# A nanobody on the helical face of a Bacillales GTP pyrophosphokinase

A phenylalanine on one of the target's helices gave this site an aromatic landmark, with leucines and methionines nearby and charged side chains around them. The target was a GTP pyrophosphokinase from Bacillales, possibly just one domain of it, and the binder was a nanobody of 122 residues. Every structure and every effect on binding described here was computed, and none was measured.

Target sequence: VRIVTSFIDDVYKLKEHIEQREDIRMIRVKDYIQDPKMSGYKSLHLIVETQVILSNEIIWVPAEIQIRTSAMDFWASTEHKLNYKYQGETIPEDAQQQLIELAKASSLMDKEMSRLRTKLLAN

Starting nanobody: EVQLQASGGGFVQPGGSLRLSCAASGATSSIAIMGWFRQAPGKEREFVSAILMLAGTFHYYADSVKGRFTISRDNSKNTVYLQMNSLRAEDTATYYCAWLAVGSSGEASLYWGQGTQVTVSS

Predicted complex (target, then binder):
């Protein structure tokens, strides 16, 4: 399951809401926003178990929830399209460098979106 | 340095069409992302569409506009266009173009244009 937000704060607010649900068990949190992958990938991954009610029993099914901003999703979608273009083989070095630069641009967009939200709330 | 001139807003009936333009002038960079955001009164700014020039051209759309809006770029004029079809009342907003660039030193810069008003009403 993938969830896309407009603001970086909303990623963590949604994590808090999920942690409070009784039908979800939090197993592990992988915070690639705080600790991005070397490729430039950023996202929050929640490894959970969700409650499923069967006829005479309740079972817990493993699931992964990925939460990221629109800017982080642009990066991930671009990498995916490049991997498809090159049939899953290593993408060219110049495209790899461009993805690293795109990650910097995406981070700046997230900071600007947060600034605009703060400015709107402050008058 | 980079300056963005947005145009093409206006008043239109539901189901109608508008085409927004955003022309950029000033310094260029090795990577540029041009896009559109919108903001209705009392609401937060939201992403609409973007076009990226990497090892290929990539187009992105918010789910709310997919199939109705088309983004394109004219590199010879350094201009981005947003064709908006099948407009709805909820598309009413000030539309802002954005230019997000990474310079040769790796520094990222973000530039906003002045908004252009789009009003969809019967």
């Amino acid at each position: 399951v993938r969830i896309v937000t407009s603001f970086i704060d909303d990623v963590y607010k949604l994590k808090e809401h999920i942690e409070q649900r009784e039908d979800i068990r939090m197993i592990r949190v992988k915070d690639y926003i705080q600790d991005p992958k070397m490729s430039g990938y950023k996202s929050l991954h929640l490894i959970v178990e969700t409650q499923v009610i069967l006829s005479n029993e309740i079972i817990w099914v493993p699931a992964e929830i990925q939460i990221r901003t629109s800017a982080m999703d642009f990066w991930a979608s671009t990498e995916h399209k490049l991997n498809y273009k090159y049939q899953g083989e290593t993408i060219p070095e110049d495209a790899q460098q461009q993805l690293i630069e795109l990650a910097k641009a995406s981070s700046l967009m997230d900071k600007e979106m947060s600034r605009l939200r703060t400015k709107l709330l402050a008058n | 340095e980079v300056q963005l001139q947005a145009s093409g807003g206006g008043f239109v009936q539901p189901g109608g069409s508008l085409r927004l333009s955003c022309a950029a002038s000033g310094a260029t960079s090795s990577i540029a992302i041009m896009g559109w955001f919108r903001q209705a009164p009392g609401k937060e700014r939201e992403f609409v569409s973007a076009i990226l020039m990497l090892a290929g051209t990539f187009h992105y759309y918010a789910d709310s506009v997919k199939g109705r809006f088309t983004i394109s770029r004219d590199n010879s004029k350094n201009t981005v266009y947003l064709q908006m079809n099948s407009l709805r009342a909820e598309d009413t907003a000030t539309y802002y173009c954005a230019w997000l660039a990474v310079g040769s030193s790796g520094e990222a810069s973000l530039y906003w244009g002045q908004g252009t008003q789009v009003t969809v009403s019967s």

Numbering runs sequentially along each chain and follows no antibody scheme. In the starting model, that phenylalanine, target F74, lay against binder A50 and Y60. CDR1 and CDR2 reached target Q98 and L102, CDR2 also covered T78, K81 and L82, and CDR3 ran along the helix from E101 to E112. Each step applied swaps to the reference, the best design up to that point, and was compared with it.

## The CDR2 and CDR3 contacts

In step 1, with L54->N/F58->W, the predicted hold of the binder on the target loosened sharply. Binder L54 had rested against target Q98, and F58 against T78, K81 and L82, but the variant could not be placed reliably. Asparagine made one contact more polar and tryptophan enlarged the other, and this step could not separate their effects.

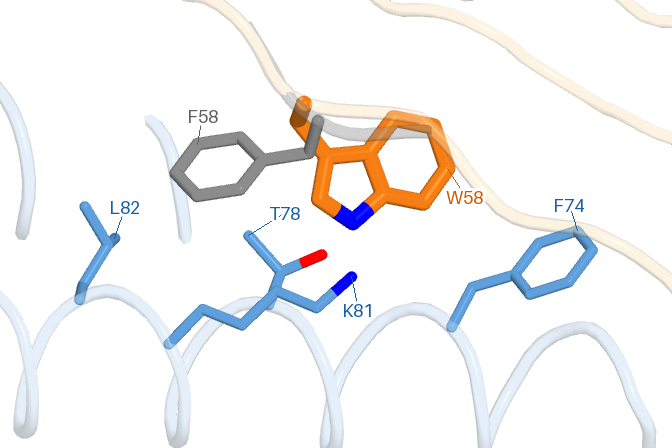
F58->W laid onto the earlier pose near target F74, T78, K81 and L82, with the old side chain gray, the new one orange and target residues blue. Throughout, dashed lines are the polar contacts of just the one model drawn; the text counts only contacts that most of the models share.

The F58->M/V102->N form in step 2 was predicted to perform far worse than the reference. Methionine replaced the flat ring at 58 with a flexible chain, while asparagine put an amide where binder V102 had met target E101. Either could have weakened a nonpolar contact, but there was no trustworthy pose to inspect.

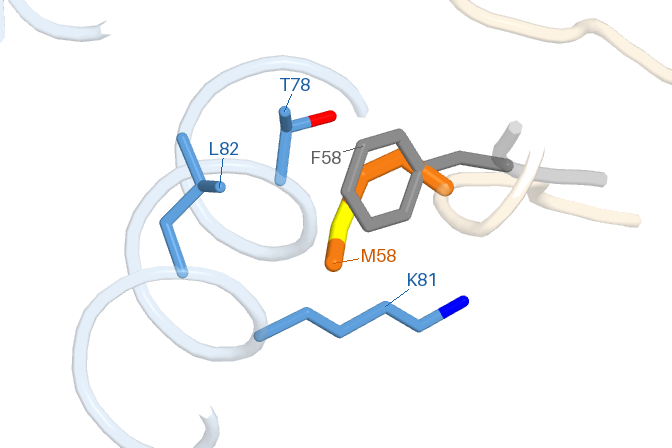
F58->M beside target T78, K81 and L82.

Introduced in step 3, L110->V produced no net change in predicted binding. The shorter side chain still met target L108 and E112 but lost M109, which binder L100 picked up, perhaps in compensation. The backbone hydrogen bond from binder A55 to target K85 and the contact of V102 with E101 also disappeared. The starting design remained the reference.

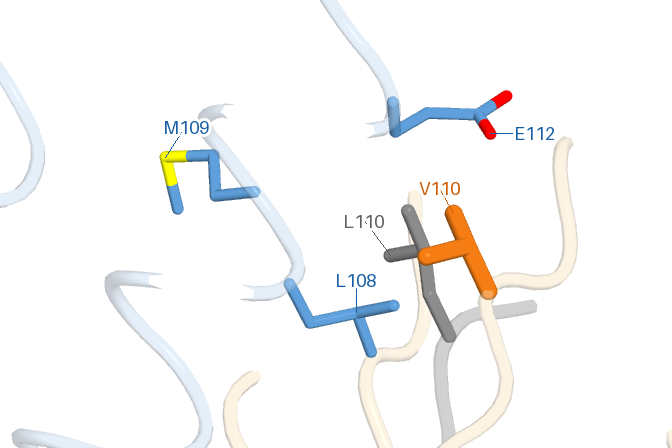
L110->V beside target L108, M109 and E112.

Step 4 examined S109->N/L110->Y, and the prediction was greatly reduced binding. Binder S109 had only grazed target L108, whereas L110 had lain across L108, M109 and E112. A bulky tyrosine may have crowded that surface, although the complex was too uncertain to show it and the asparagine could also have contributed.

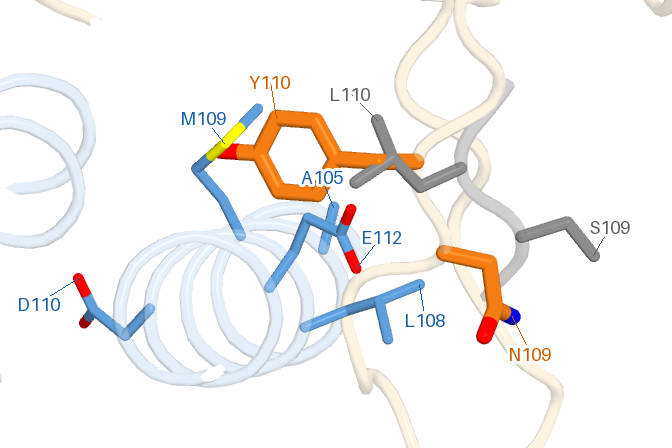
S109->N/L110->Y laid onto the earlier pose near target A105, L108, M109 and E112.

## The Q98 and L102 side and the loop margins

When step 5 introduced I31->R/L52->K, the expected result was much looser binding. Binder I31 had contacted target Q98, and L52 had contacted L102. Both became long, positively charged residues, and no convincing arrangement emerged. Burying a charge against a leucine is costly, which offered a plausible but unproven explanation.

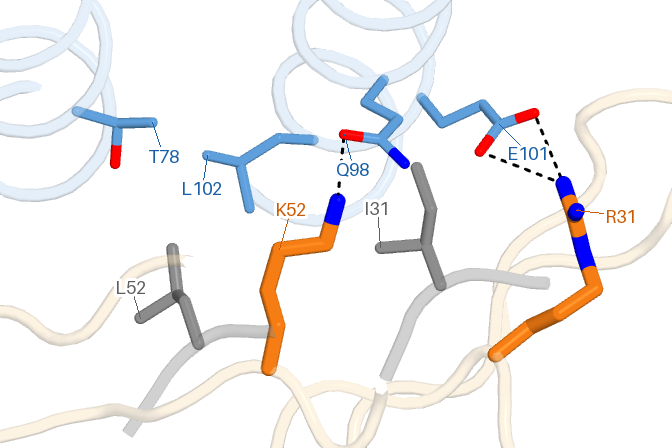
I31->R/L52->K near target T78, Q98, E101 and L102.

With T57->D/E107->D in step 6, the modelled hold tightened. Neither binder position had made a consistent contact before, and afterwards D57 merely brushed target K81 while D107 still made none. Elsewhere, binder L100 and W112 gained contact with target M109, and A55 lost its hydrogen bond to K85. An acid near K81 might have been electrostatically helpful, but the contacts did not explain the gain or assign it to either swap. Both were carried forward in the new reference.

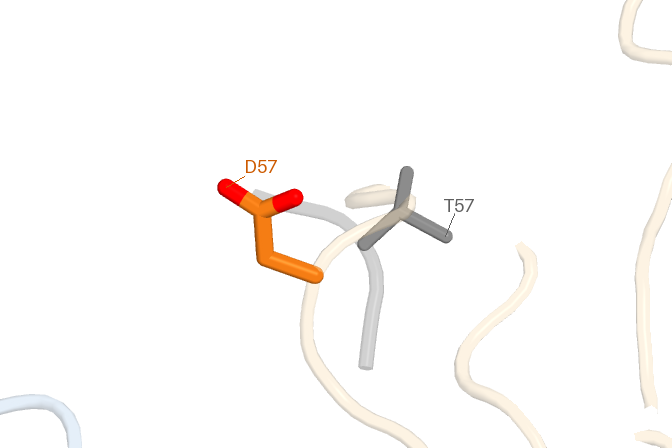
T57->D, with no target residue close enough to be drawn.

Step 7 applied L110->V to this new background, and that form was predicted to perform on a par with the reference. Valine again kept target L108 and E112 and gave up M109. Binder I31 lost Q98, V102 lost E101 and W112 lost M109, all without an evident cost. Position 110 seemed to tolerate a smaller branched hydrocarbon, but with no benefit, so leucine stayed.

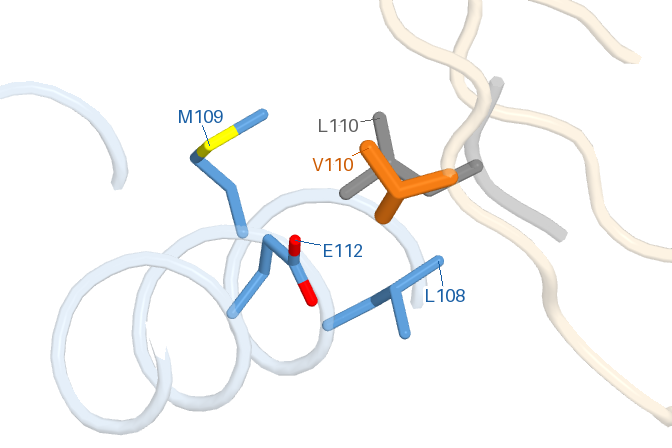
L110->V against target L108, M109 and E112.

Introduced in step 8, D57->H/F58->K produced a large loss in predicted binding. The pair removed both the acid near target K81 and the ring that had covered T78, K81 and L82, and the binder's position became uncertain. Lysine at 58 may have been repelled by K81 as well as being a poor partner for L82, though the histidine was not tested separately.

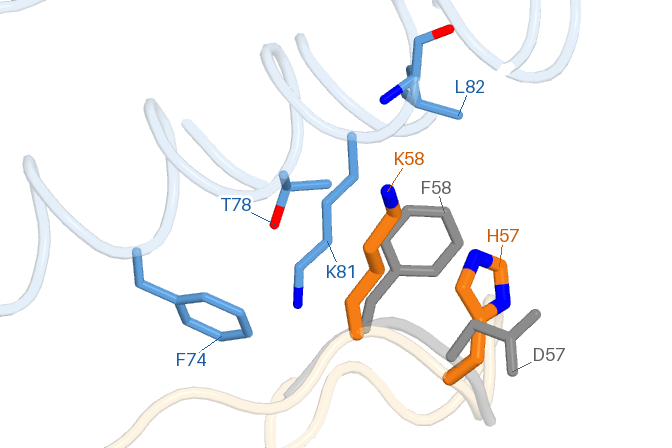
D57->H/F58->K laid onto the earlier pose near target F74, T78, K81 and L82.

## Around target A105 and F74

Step 9 examined L100->V, and the prediction was enhanced binding. In the reference, binder L100 had touched target A105 and M109. Valine kept only A105, and binder W112 also lost M109, so added contact did not account for the gain. A compact side chain may simply have let the helix sit more comfortably against the base of CDR3. This swap was tested alone and could take the credit, and V100 joined the reference.

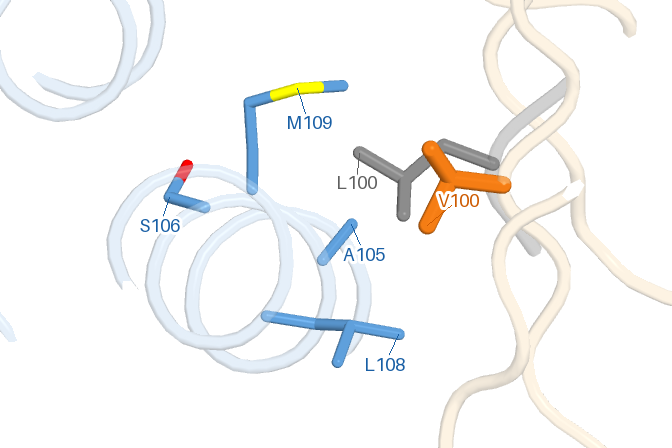
L100->V beside target A105, S106, L108 and M109.

When step 10 introduced I33->K/A98->S, far looser binding was expected. Binder I33 had by then settled among target F74, L102 and A105, while binder A98 had no regular partner on the target. The variant gave no dependable pose. A lysine in that nonpolar cluster was the likelier cause, but an indirect effect of serine on the nanobody could not be excluded.

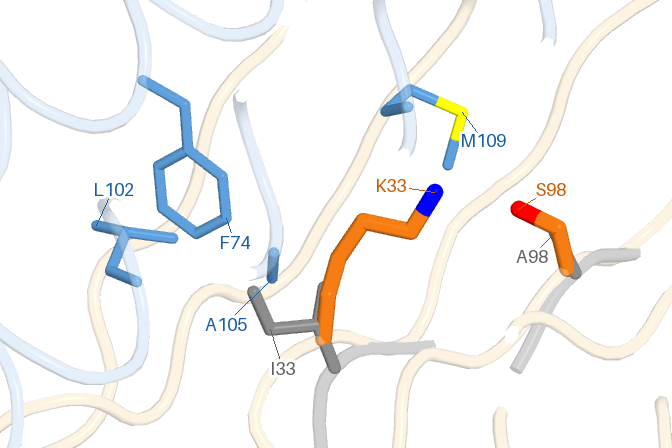
I33->K/A98->S laid onto the earlier pose near target F74, L102, A105 and M109.

With A50->T/L110->N in step 11, the predicted hold loosened greatly. Binder A50 had offered only a methyl group to target F74, and threonine added bulk and a hydroxyl there. Asparagine removed the hydrocarbon surface that L110 had presented to L108, M109 and E112. With the complex unresolved, both crowding and lost nonpolar contact remained possible.

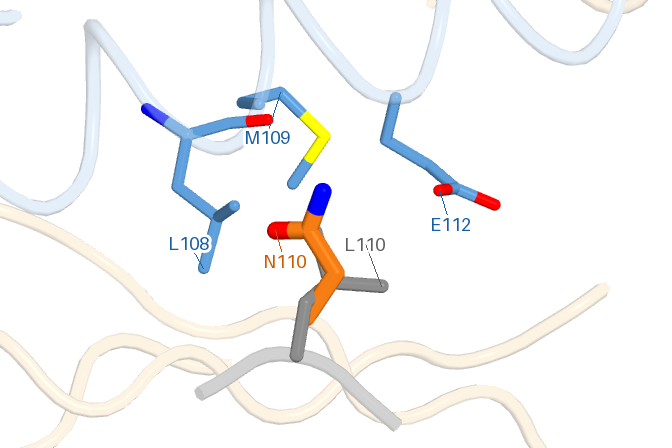
L110->N laid onto the earlier pose near target L108, M109 and E112.

The L52->I/L110->G form in step 12 was also modelled as far worse than the reference, and could not be positioned with any certainty. Binder L52, by then against target F74, took on a different branching pattern, while position 110 lost its side chain entirely. Given that valine had been tolerated at 110, the result was consistent with a need for some hydrocarbon there. It did not establish that isoleucine at 52 was harmless.

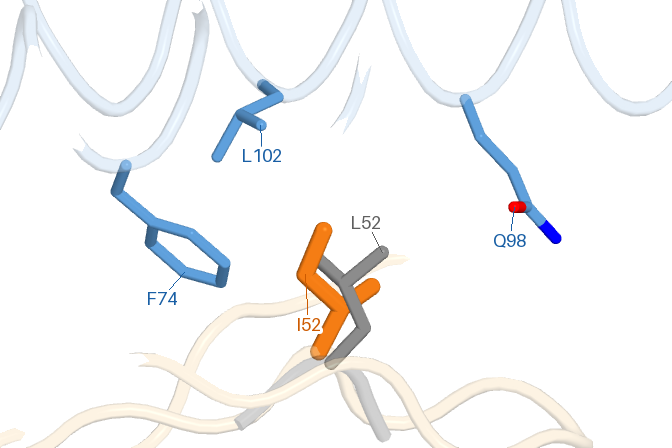
L52->I laid onto the earlier pose near target F74, Q98 and L102.

## The K81 patch and Q98

Introduced alone in step 13, F58->W produced a large loss in predicted binding. Phenylalanine had fitted against target T78, K81 and L82, whereas the tryptophan variant found no reliable placement. Aromatic character was therefore not enough, and the fused ring was probably too broad for this patch. The same swap might have sufficed to explain step 1, leaving the effect of L54->N unknown.

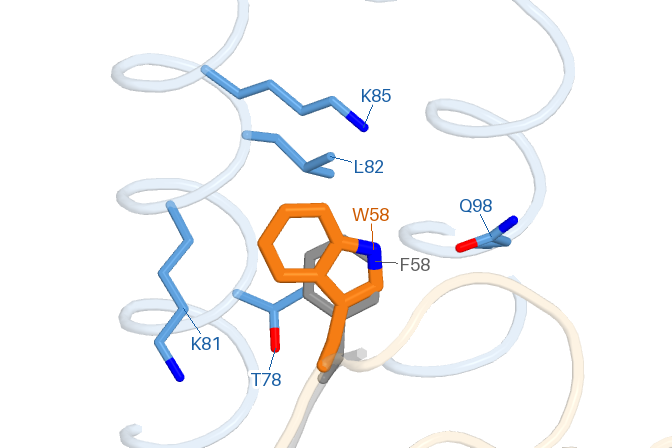
F58->W near target T78, K81, L82, K85 and Q98.

Step 14 examined I51->T/F58->L, and the prediction was reduced binding, though the drop was less severe. Leucine still met target T78 and K81 but no longer reached L82. Threonine at binder position 51 also gave up the faint contact that isoleucine had made with F74. Poorer coverage of the patch was a reasonable inference, although the two swaps were not separated.

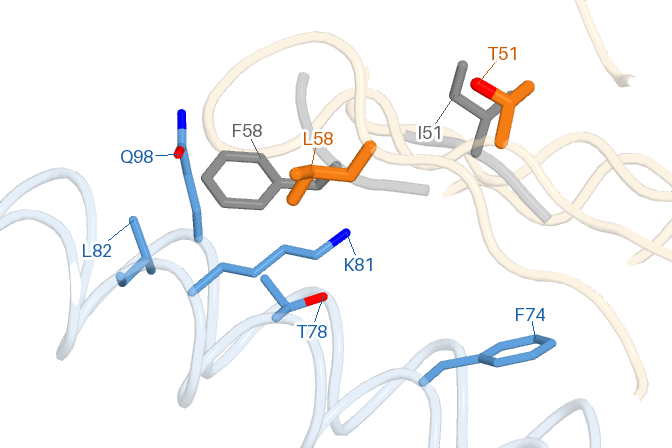
I51->T/F58->L near target F74, T78, K81, L82 and Q98.

When step 15 introduced F58->Y/L110->V, binding was expected to hold steady. Tyrosine preserved the contacts with target T78, K81 and L82, and valine this time reached M109 as well as L108 and E112. Binder V102 lost E101. Since L110->V had been neutral on its own, a six-membered aromatic ring appeared to suit position 58 with or without a hydroxyl. Neither swap was kept.

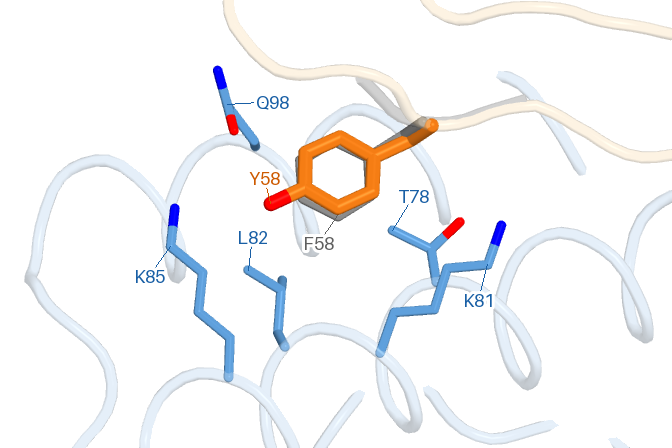
F58->Y near target T78, K81, L82, K85 and Q98.

With I33->V/L54->S in step 16, the predicted hold tightened. Binder L54 had been only skimming target Q98, whereas serine sat against it and formed a hydrogen bond, and L52 gained contact with Q98 too. Valine at 33 kept target A105 but released F74 and L102, and binder I31 lost a contact with E101. A small hydroxyl is a natural partner for a glutamine amide, but the trimming at 33 may also have mattered. Both swaps entered the reference.

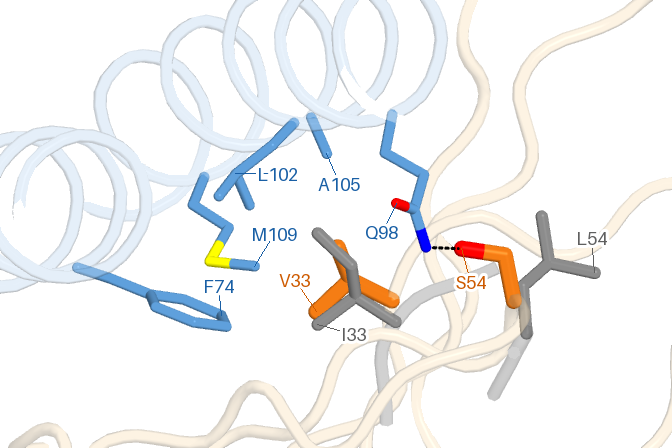
I33->V/L54->S near target F74, Q98, L102, A105 and M109.

The F58->R/G106->D form in step 17 was predicted to perform far worse than the reference, with no credible pose. Arginine brought a positive charge to the patch containing target K81. Binder G106 had lightly touched target K104, and although aspartate might have attracted that lysine, replacing glycine could have strained the loop. Neither swap could be blamed alone, and both were discarded.

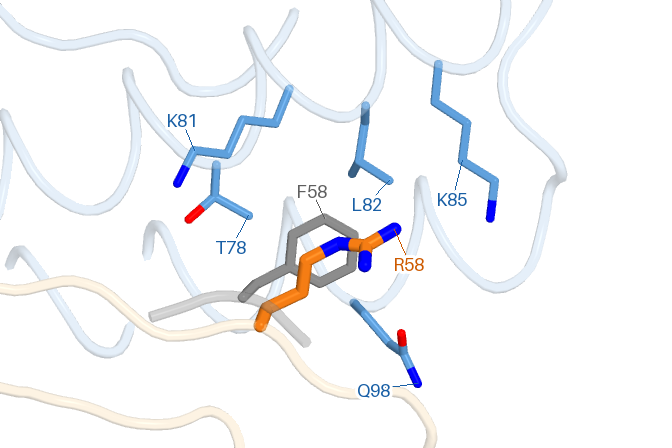
F58->R near target T78, K81, L82, K85 and Q98.

## The interface as a whole

The best design was the one from step 16, carrying I33->V/L54->S/T57->D/L100->V/E107->D. Its predicted binding was far better than that of the start, and its interface was modelled with confidence.

Final nanobody: EVQLQASGGGFVQPGGSLRLSCAASGATSSIAVMGWFRQAPGKEREFVSAILMSAGDFHYYADSVKGRFTISRDNSKNTVYLQMNSLRAEDTATYYCAWVAVGSSGDASLYWGQGTQVTVSS

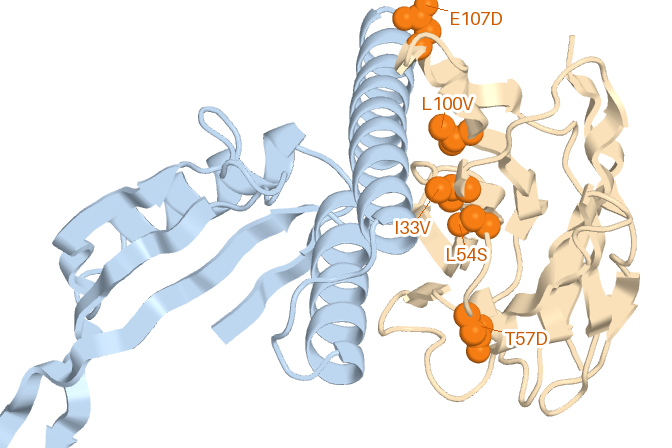
The whole final complex, with the target pale blue, the binder pale orange and the side chains that differ from the start as orange spheres.

The predictions favored a phenylalanine-sized ring at binder position 58, over target T78, K81 and L82, with tyrosine apparently acceptable. At 110 they favored leucine or valine against L108, M109 and E112. Compact valine suited position 100 opposite A105. Valine at 33 with serine at 54, which hydrogen-bonded to Q98, was supported only as a pair, as were the aspartates at 57 and 107.

The framework supplied contacts that were never varied. In the final model, binder E44 formed a salt bridge with target R117, Y60 lay against F74 and hydrogen-bonded to D73, and W112 hydrogen-bonded to E112. Binder F37, R45 and F47 met M113, L116 and S70, respectively. In CDR2, the backbones of A55 and H59 bonded to Q98 and K81.

The clearest thing to avoid was tryptophan at 58. On the weaker evidence of paired swaps, the predictions also disfavored nonaromatic residues there, positive charges at 31, 33 or 52, threonine at 50, and tyrosine, asparagine or glycine at 110. Overall, they favored closely fitted nonpolar side chains along the helices and a small polar partner for Q98.